The target was HicA, the toxin of a bacterial toxin–antitoxin pair. Its binding site combined a helical surface with neighbouring strands, and offered basic, acidic and hydrophobic side chains.

Target sequence: MGKKEKILEQARRNPQGLSFDDFESLLLLCRWELKRQRGSHRFWYSPNKYRISIQPMKDGKAKAYQVKQFLETYDRENG

Starting nanobody sequence: DVQLVESGGGLVQAGGSLGLSCAASGTIDNIFRIGWYRQAPGKQREMVATSKLPIVINYADSAKGRFTISRDNAKNTVYLQMNSLKPEDTAVYYCNYKLIGFSEENDQYWGQGTQVTVSS

The two are predicted to dock like this:
Amino acid sequence: MGKKEKILEQARRNPQGLSFDDFESLLLLCRWELKRQRGSHRFWYSPNKYRISIQPMKDGKAKAYQVKQFLETYDRENG
Amino acid sequence: DVQLVESGGGLVQAGGSLGLSCAASGTIDNIFRIGWYRQAPGKQREMVATSKLPIVINYADSAKGRFTISRDNAKNTVYLQMNSLKPEDTAVYYCNYKLIGFSEENDQYWGQGTQVTVSS
Repeated sequence: MGKKEKILEQARRNPQGLSFDDFESLLLLCRWELKRQRGSHRFWYSPNKYRISIQPMKDGKAKAYQVKQFLETYDRENG
Repeated sequence: DVQLVESGGGLVQAGGSLGLSCAASGTIDNIFRIGWYRQAPGKQREMVATSKLPIVINYADSAKGRFTISRDNAKNTVYLQMNSLKPEDTAVYYCNYKLIGFSEENDQYWGQGTQVTVSS
């Protein structure tokens, strides 16, 4: 099982437990591009140019609803 | 098998400057984050500066405005320019490369460190 598939499995099973670093690694592995940072917000674009805005929680975890937004877009784009 | 070697440390007077280098023995692919960390005697290692996804640079509050992280990919080398040095900057400085991937797998490299001593 590759690195992308491991993080993707964790994101689906427990999005609330995913670290922000792991979330951004997942985006990179899925070929999303970080185009811009404004303050704590980072704007990532999917291969089909869908944009999401993400930021870390104070404890360094990803925000579950942002992980879910990513998963919805990812699933729509990859079937 | 990649090794990281820091250099550029030494003894410097307060208010002075030092440039640290971290040379990698080969090309490292899939870099997530490059960073400089330091550890003073009796203290825990702390982040000084990191460069993530080329456009995201973070500095510890103690380093902000005084230190600059940069890199030269052609030379596989990361730099830390340290200006306006203070005695509290005295520490062993380490470079670190973290690869893209699950953090639980701990895919990263550490150098052995270079000593920086700032006298008053």

Residues were numbered sequentially along each chain, without an antibody numbering scheme. The nanobody used all three binding loops: CDR1 lay over the target's helix from Asp21 to Leu28, CDR2 reached the strands around Leu34 and Arg42, and CDR3 spanned that helix and the one bearing Lys3, Lys6, Ile7 and Gln10.

In each round, replacements were made in the running best nanobody, initially the starting design, and the variant was compared with it. Every structure and outcome came from computation, and nothing was measured.

## Round 1: positions 102, 103 and 107

Changing phenylalanine 102 to leucine, serine 103 to arginine and aspartate 107 to asparagine made predicted affinity fall sharply. These CDR3 residues had respectively packed against the target's Ile7, Gln10 and Asp22, hydrogen-bonded to Asp22, and formed a salt bridge with Lys3. The variant could not be placed reliably, so their individual effects were unresolved.

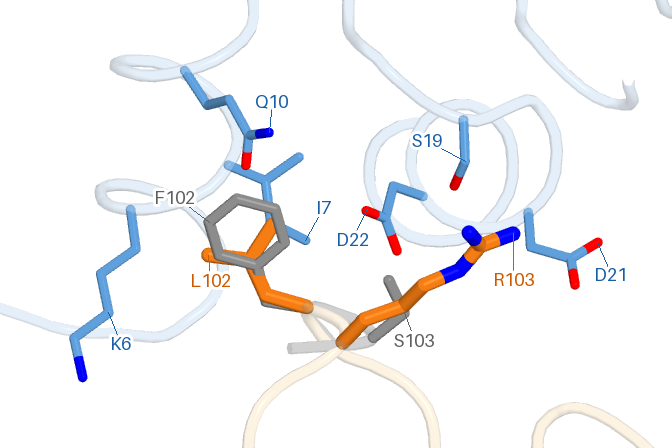
Phenylalanine 102 to leucine and serine 103 to arginine near target Ile7, Gln10 and Asp22, with old side chains gray, new ones orange and target residues blue. Only one of the repeated predictions is pictured each time, with dashes for its possible hydrogen bonds; the text follows the consensus of the predictions, so the two can differ.

## Round 2: positions 32 and 103

The calculation strongly disfavored phenylalanine 32 to leucine with serine 103 to arginine. In CDR1, leucine kept the ring's contacts with target Asp21 and Glu24 but lost Ser25 and Leu28. Arg103 hydrogen-bonded to target Gln10, giving up serine's backbone and side-chain bonds to Asp22, and the nearby Gly101 lost its bond to target Ser25. The long side chain may have displaced the loop.

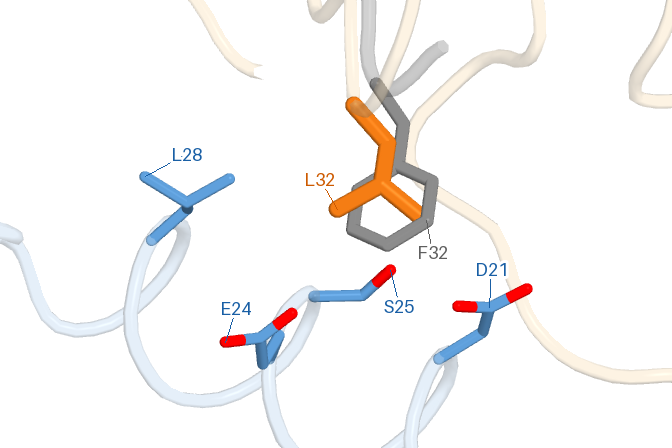
Phenylalanine 32 to leucine beside target Asp21, Glu24, Ser25 and Leu28.

## Round 3: positions 32 and 98

With phenylalanine 32 to leucine and lysine 98 to arginine, the modelled interaction got weaker. Leu32 again reached only target Asp21 and Glu24. In CDR3, Arg98 formed a salt bridge with target Asp22 where lysine had made no lasting contact, but Ile100 lost its backbone hydrogen bond to target Lys3. The new charge pair apparently did not offset the losses.

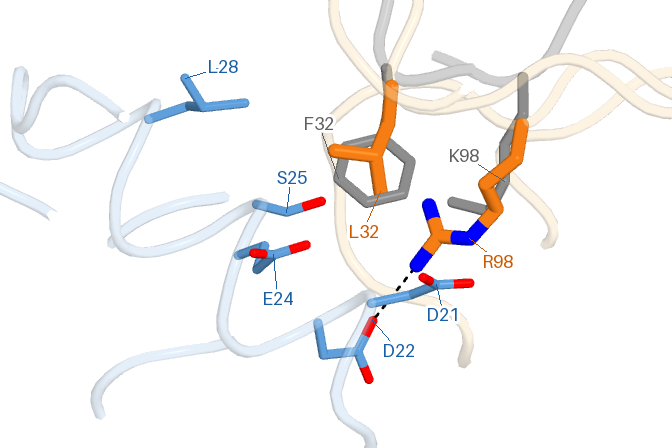
Phenylalanine 32 to leucine and lysine 98 to arginine, with target Asp21, Asp22, Glu24 and Leu28.

## Round 4: positions 52 and 101

Lysine 52 to tryptophan, together with glycine 101 to glutamine, was far inferior by the score. No dependable binding mode emerged. Lys52 in CDR2 had formed salt bridges with target Asp21 and Glu24, which an uncharged ring cannot do. Gly101 had held its backbone against target Ser25, perhaps leaving too little room for glutamine.

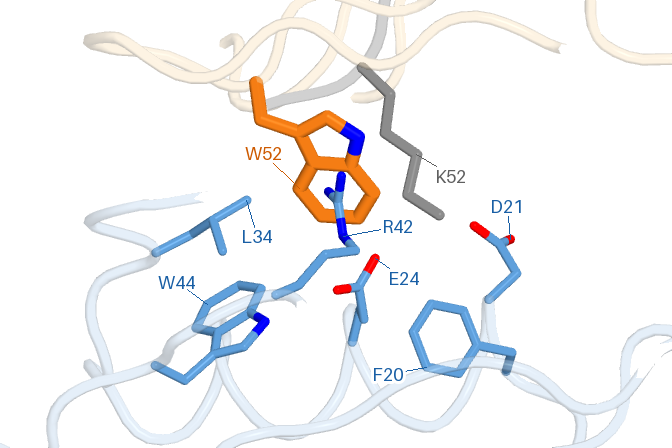
Lysine 52 to tryptophan among target Asp21, Glu24, Arg42 and Trp44.

## Round 5: positions 56 and 103

Predicted affinity decreased greatly after valine 56 to glutamine and serine 103 to asparagine. Val56 in CDR2 had rested on target Gln37 and Arg42, while Ser103 had bonded to target Asp22. Both amides can form hydrogen bonds, but their greater length may have fitted poorly; the complex was too uncertain to tell.

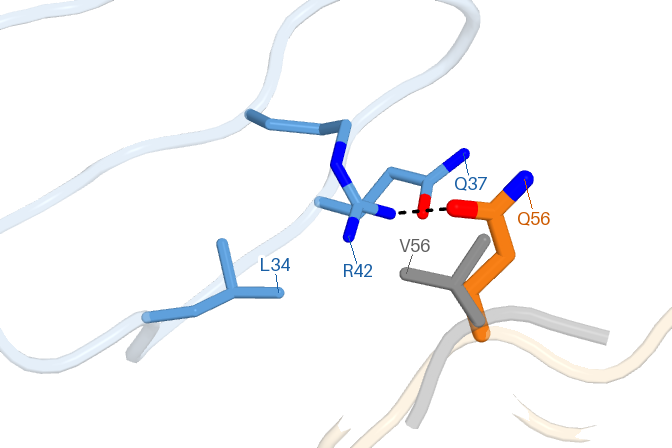
Valine 56 to glutamine near target Leu34, Gln37 and Arg42.

## Round 6: positions 52, 100 and 102

Lysine 52 to aspartate, isoleucine 100 to valine and phenylalanine 102 to histidine were jointly disfavored by the calculation. Asp52 paired with target Arg42, but abandoned the bridges to Asp21 and Glu24 and put a like charge near Glu24. Its neighbour Leu53 came away from target Leu28, Leu34 and Trp44. Val100 kept isoleucine's contacts, including target Ser25, Leu28 and Leu29, while His102 packed against target Lys6 and Ile7 and hydrogen-bonded to Gln10. The disturbance in CDR2 was a plausible cause.

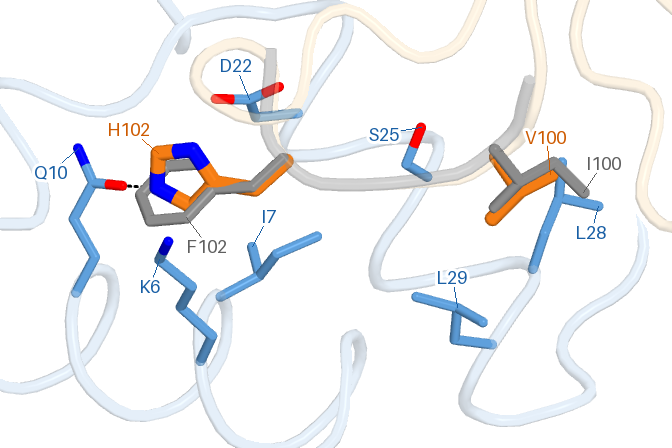
Isoleucine 100 to valine and phenylalanine 102 to histidine, with target Ile7, Gln10, Ser25 and Leu29.

## Round 7: positions 56 and 102

Combining valine 56 to aspartate with phenylalanine 102 to tyrosine made the modelled interaction much weaker. One replacement put a charge where valine had packed against target Gln37 and Arg42; the other added a hydroxyl to the ring beside target Ile7. Without a credible complex, neither could be singled out.

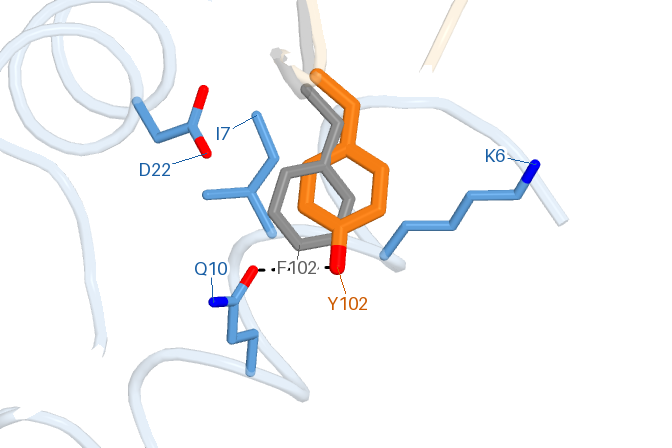
Phenylalanine 102 to tyrosine near target Lys6, Ile7, Gln10 and Asp22.

## Round 8: positions 100 and 103

Isoleucine 100 to leucine and serine 103 to arginine produced a large fall in predicted affinity. The variant had no well-defined position on the target. Leucine altered the branching of a side chain that had lain against target Ser25, Leu28 and Leu29, while arginine again removed the hydroxyl that bonded to Asp22.

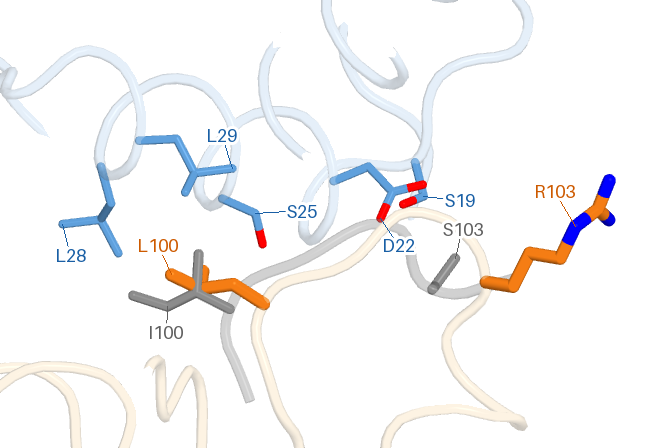
Isoleucine 100 to leucine and serine 103 to arginine, with target Asp22, Ser25, Leu28 and Leu29.

## Round 9: positions 55, 56 and 102

The variant with isoleucine 55 to leucine, valine 56 to leucine and phenylalanine 102 to tyrosine was greatly inferior by the score. Ile55 had packed against target Leu34 and Arg36, next to Val56 on the strands. Although all three replacements were chemically conservative, no trustworthy arrangement was found. Extra bulk at 56 or 102 may have contributed.

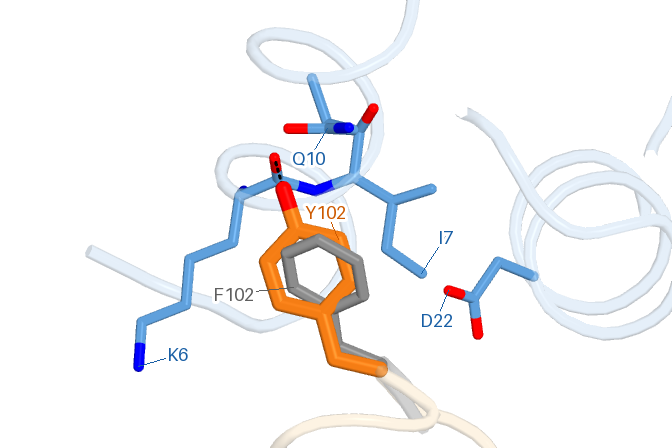
Phenylalanine 102 to tyrosine beside target Ile7, Gln10 and Asp22.

## Round 10: positions 32 and 100

With phenylalanine 32 to leucine and isoleucine 100 to alanine, predicted affinity rose, and this variant became the running best. Leu32 touched target Asp21, Glu24 and Leu28. Ala100 still reached target Ser25, Leu28 and Leu29, though without the backbone bond to Lys3. The binder's Asn30 gained contact with target Leu29, while Leu53 lost Leu28 and Trp44. Two smaller side chains may have let the loops settle against the helix together; Leu32 had not been enough alongside its earlier partners.

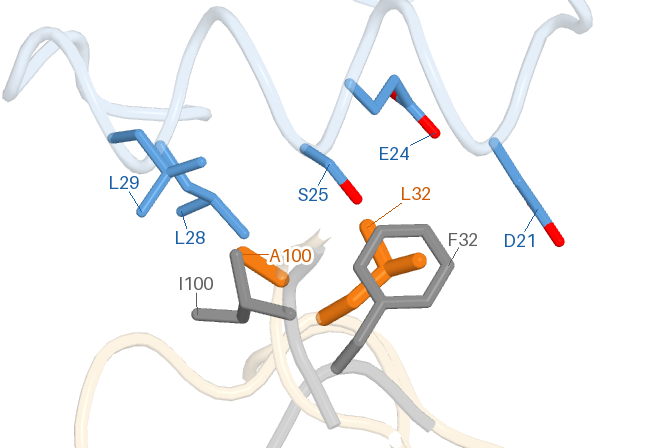
Isoleucine 100 to alanine and phenylalanine 32 to leucine, with target Glu24, Ser25, Leu28 and Leu29.

## Round 11: positions 34 and 105

Isoleucine 34 to valine and glutamate 105 to aspartate left predicted affinity essentially unchanged, and were not kept. The binder's position 34, in CDR1, made no persistent target contact in either form. In CDR3, the shorter Asp105 preserved the salt bridge to target Lys6, suggesting that either acid could reach it. Leu53 regained target Leu28 and Trp44 without evident benefit.

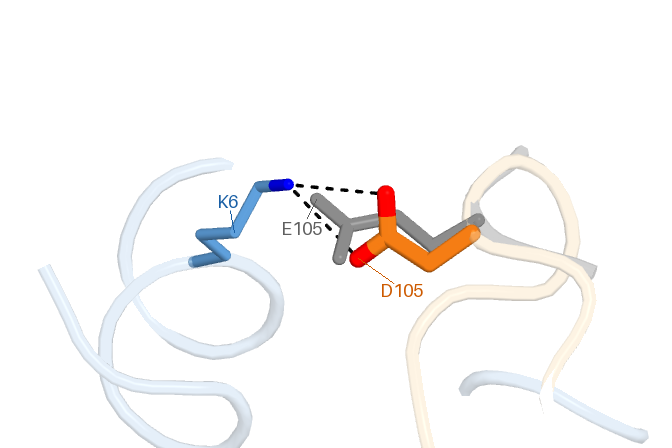
Glutamate 105 to aspartate beside target Lys6.

## Round 12: positions 32 and 107

The modelled interaction weakened with leucine 32 to glutamine and aspartate 107 to arginine. Gln32 hydrogen-bonded to the backbone of target Asp21 and packed against Ser25 and Leu28, but no longer Glu24. Arg107 replaced the salt bridge to target Lys3 with two adjacent positive charges, a repulsion that probably contributed.

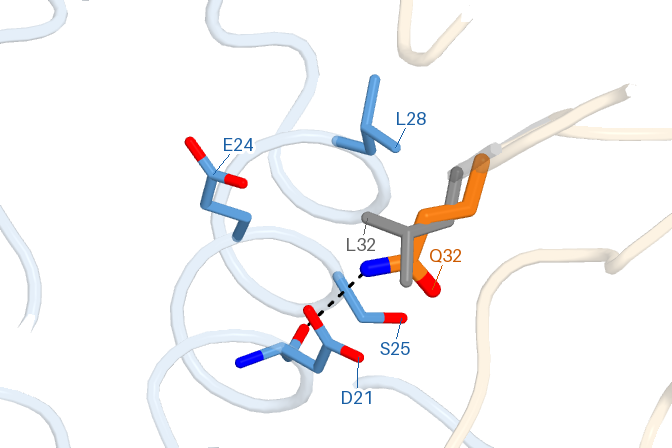
Leucine 32 to glutamine near target Asp21, Glu24, Ser25 and Leu28.

## Round 13: positions 101 and 102

Glycine 101 to tryptophan with phenylalanine 102 to tryptophan was heavily disfavored by the calculation. The binding mode became uncertain. Two consecutive indole rings were probably too bulky for a stretch of CDR3 that had lain close to target Ser25 and Ile7.

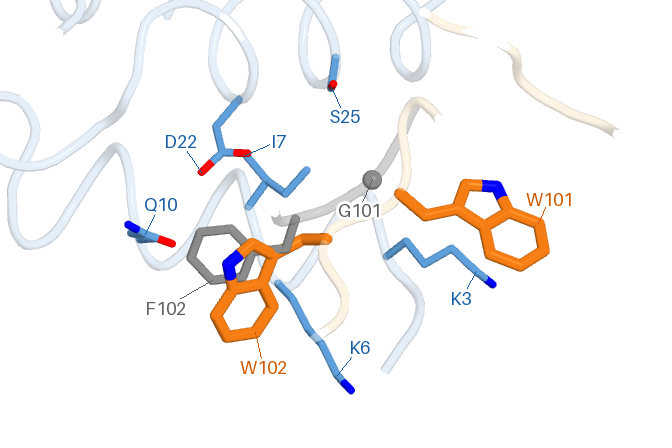
Glycine 101 and phenylalanine 102 each changed to tryptophan, with target Lys3, Ile7, Gln10 and Ser25.

## Round 14: positions 32 and 103

After leucine 32 to glycine and serine 103 to glycine, predicted affinity decreased steeply. No reliable complex was obtained. Glycine could supply neither leucine's packing along the target helix nor serine's side-chain bond to target Asp22, and may also have loosened both loops.

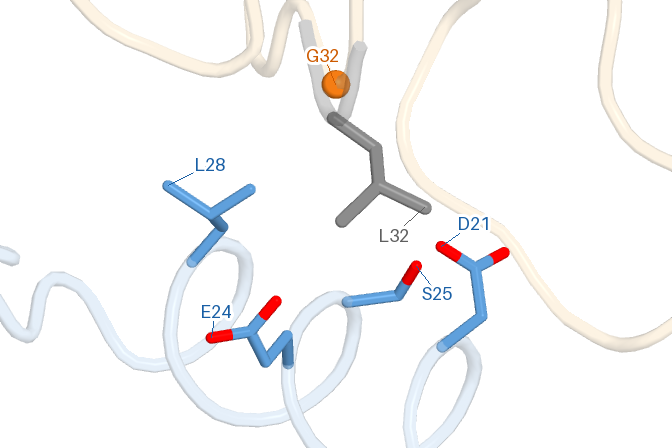
Leucine 32 to glycine beside target Asp21, Glu24, Ser25 and Leu28.

## Round 15: positions 98 and 102

Lysine 98 to arginine with phenylalanine 102 to leucine was superior by the score, and both were carried forward. This time Arg98 made no lasting target contact. Leu102 packed against target Lys6, Ile7 and Gln10, while Leu32 lost target Leu28. A compact hydrophobe may have suited this helix better than a ring, although an indirect effect of Arg98 could not be excluded.

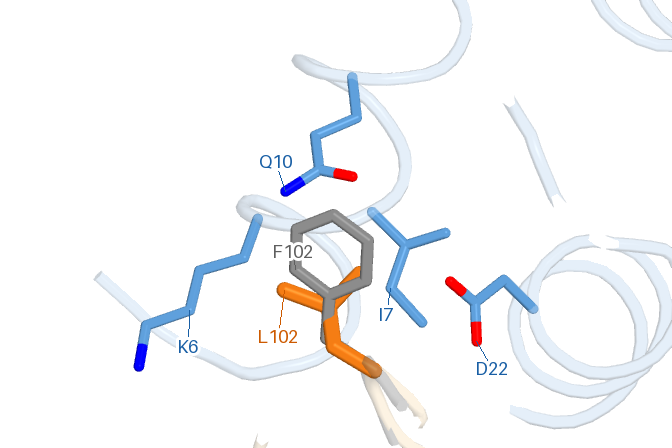
Phenylalanine 102 to leucine near target Lys6, Ile7, Gln10 and Asp22.

## Round 16: positions 54, 55 and 105

Predicted affinity increased with proline 54 to glutamate, isoleucine 55 to leucine and glutamate 105 to aspartate, giving a new running best. Position 54 in CDR2 had no stable target contact before or after. Leu55 kept target Leu34, Arg36 and Gln37 but lost Lys35, Asp105 retained the bridge to target Lys6, and Leu32 lost target Glu24. These contacts did not explain the gain. Since Asp105 had been part of a neutral pair earlier, a change in CDR2 shape was one possibility.

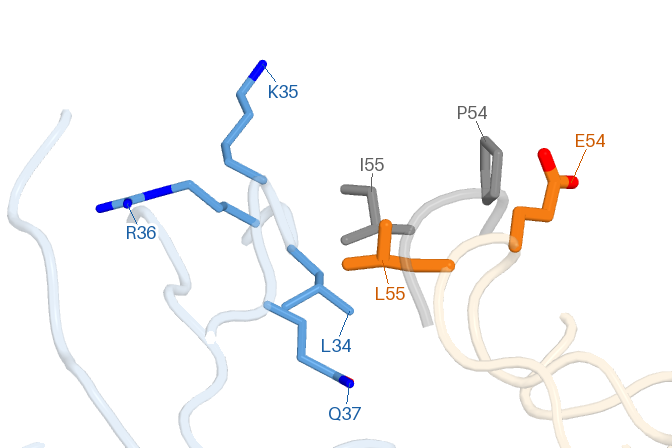
Isoleucine 55 to leucine and proline 54 to glutamate, with target Leu34, Lys35, Arg36 and Gln37.

## Round 17: positions 101 and 105

Glycine 101 to alanine and aspartate 105 to serine left the modelled interaction about as strong, so the running best stood. Ala101 exchanged the backbone bond to target Ser25 for packing against Lys3. Ser105 lost the bridge to target Lys6, and Ala100 lost a backbone bond to Lys3 that had re-formed by this stage. These interactions were apparently dispensable, or offset by the new packing.

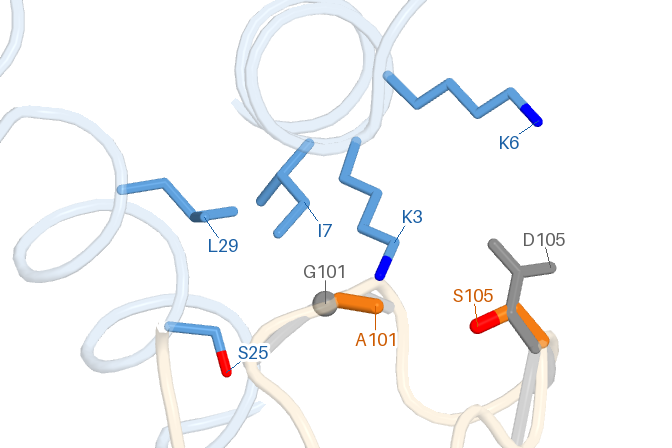
Glycine 101 to alanine and aspartate 105 to serine, with target Lys3, Lys6 and Ser25.

## Round 18: positions 33, 52 and 102

Arginine 33 to glycine, lysine 52 to leucine and leucine 102 to phenylalanine gave a design far inferior by the score. It could not be positioned with confidence. Arg33 in CDR1 had formed a salt bridge with target Asp21, and Lys52 with Asp21 and Glu24. Removing both charges seemed the likelier cause, since earlier designs had accommodated Phe102.

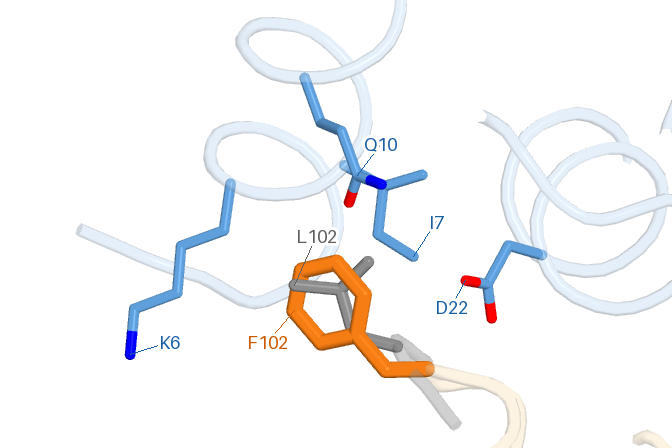
Leucine 102 to phenylalanine near target Lys6, Ile7, Gln10 and Asp22.

## The resulting design

The overall best came from round 16 and carried Leu32, Glu54, Leu55, Arg98, Ala100, Leu102 and Asp105. Its interface was confidently modelled, and it was far superior to the starting nanobody by the score.

Final sequence: DVQLVESGGGLVQAGGSLGLSCAASGTIDNILRIGWYRQAPGKQREMVATSKLELVINYADSAKGRFTISRDNAKNTVYLQMNSLKPEDTAVYYCNYRLAGLSEDNDQYWGQGTQVTVSS

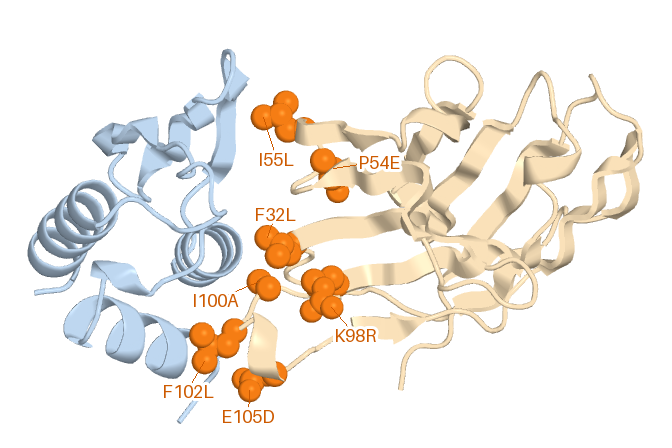
The whole final complex, with the target pale blue, the binder pale orange and side chains differing from the start as orange spheres.

Because replacements were always combined, preferences at single positions remained inferences. The predictions favored a binder that matched the target's charges: Arg33 and Lys52 facing target Asp21 and Glu24, and Asp107 facing target Lys3. An acid at 105 paired with target Lys6 but appeared less important. Serine at 103, bonded to target Asp22, was present in every favored design.

Around these polar anchors, the predictions favored modest aliphatic side chains in combination: Leu32 and Ala100 on the target helix running from Asp21 to Leu29, Leu102 against target Ile7, and Leu53, Leu55 and Val56 over the strands bearing target Leu34, Arg42 and Trp44. Position 101 tolerated glycine or alanine. On this evidence, the changes to avoid were bulky residues at 101, rings larger than phenylalanine at 102, replacement of Val56 or Ser103, and removal or reversal of the charges at 33, 52 and 107.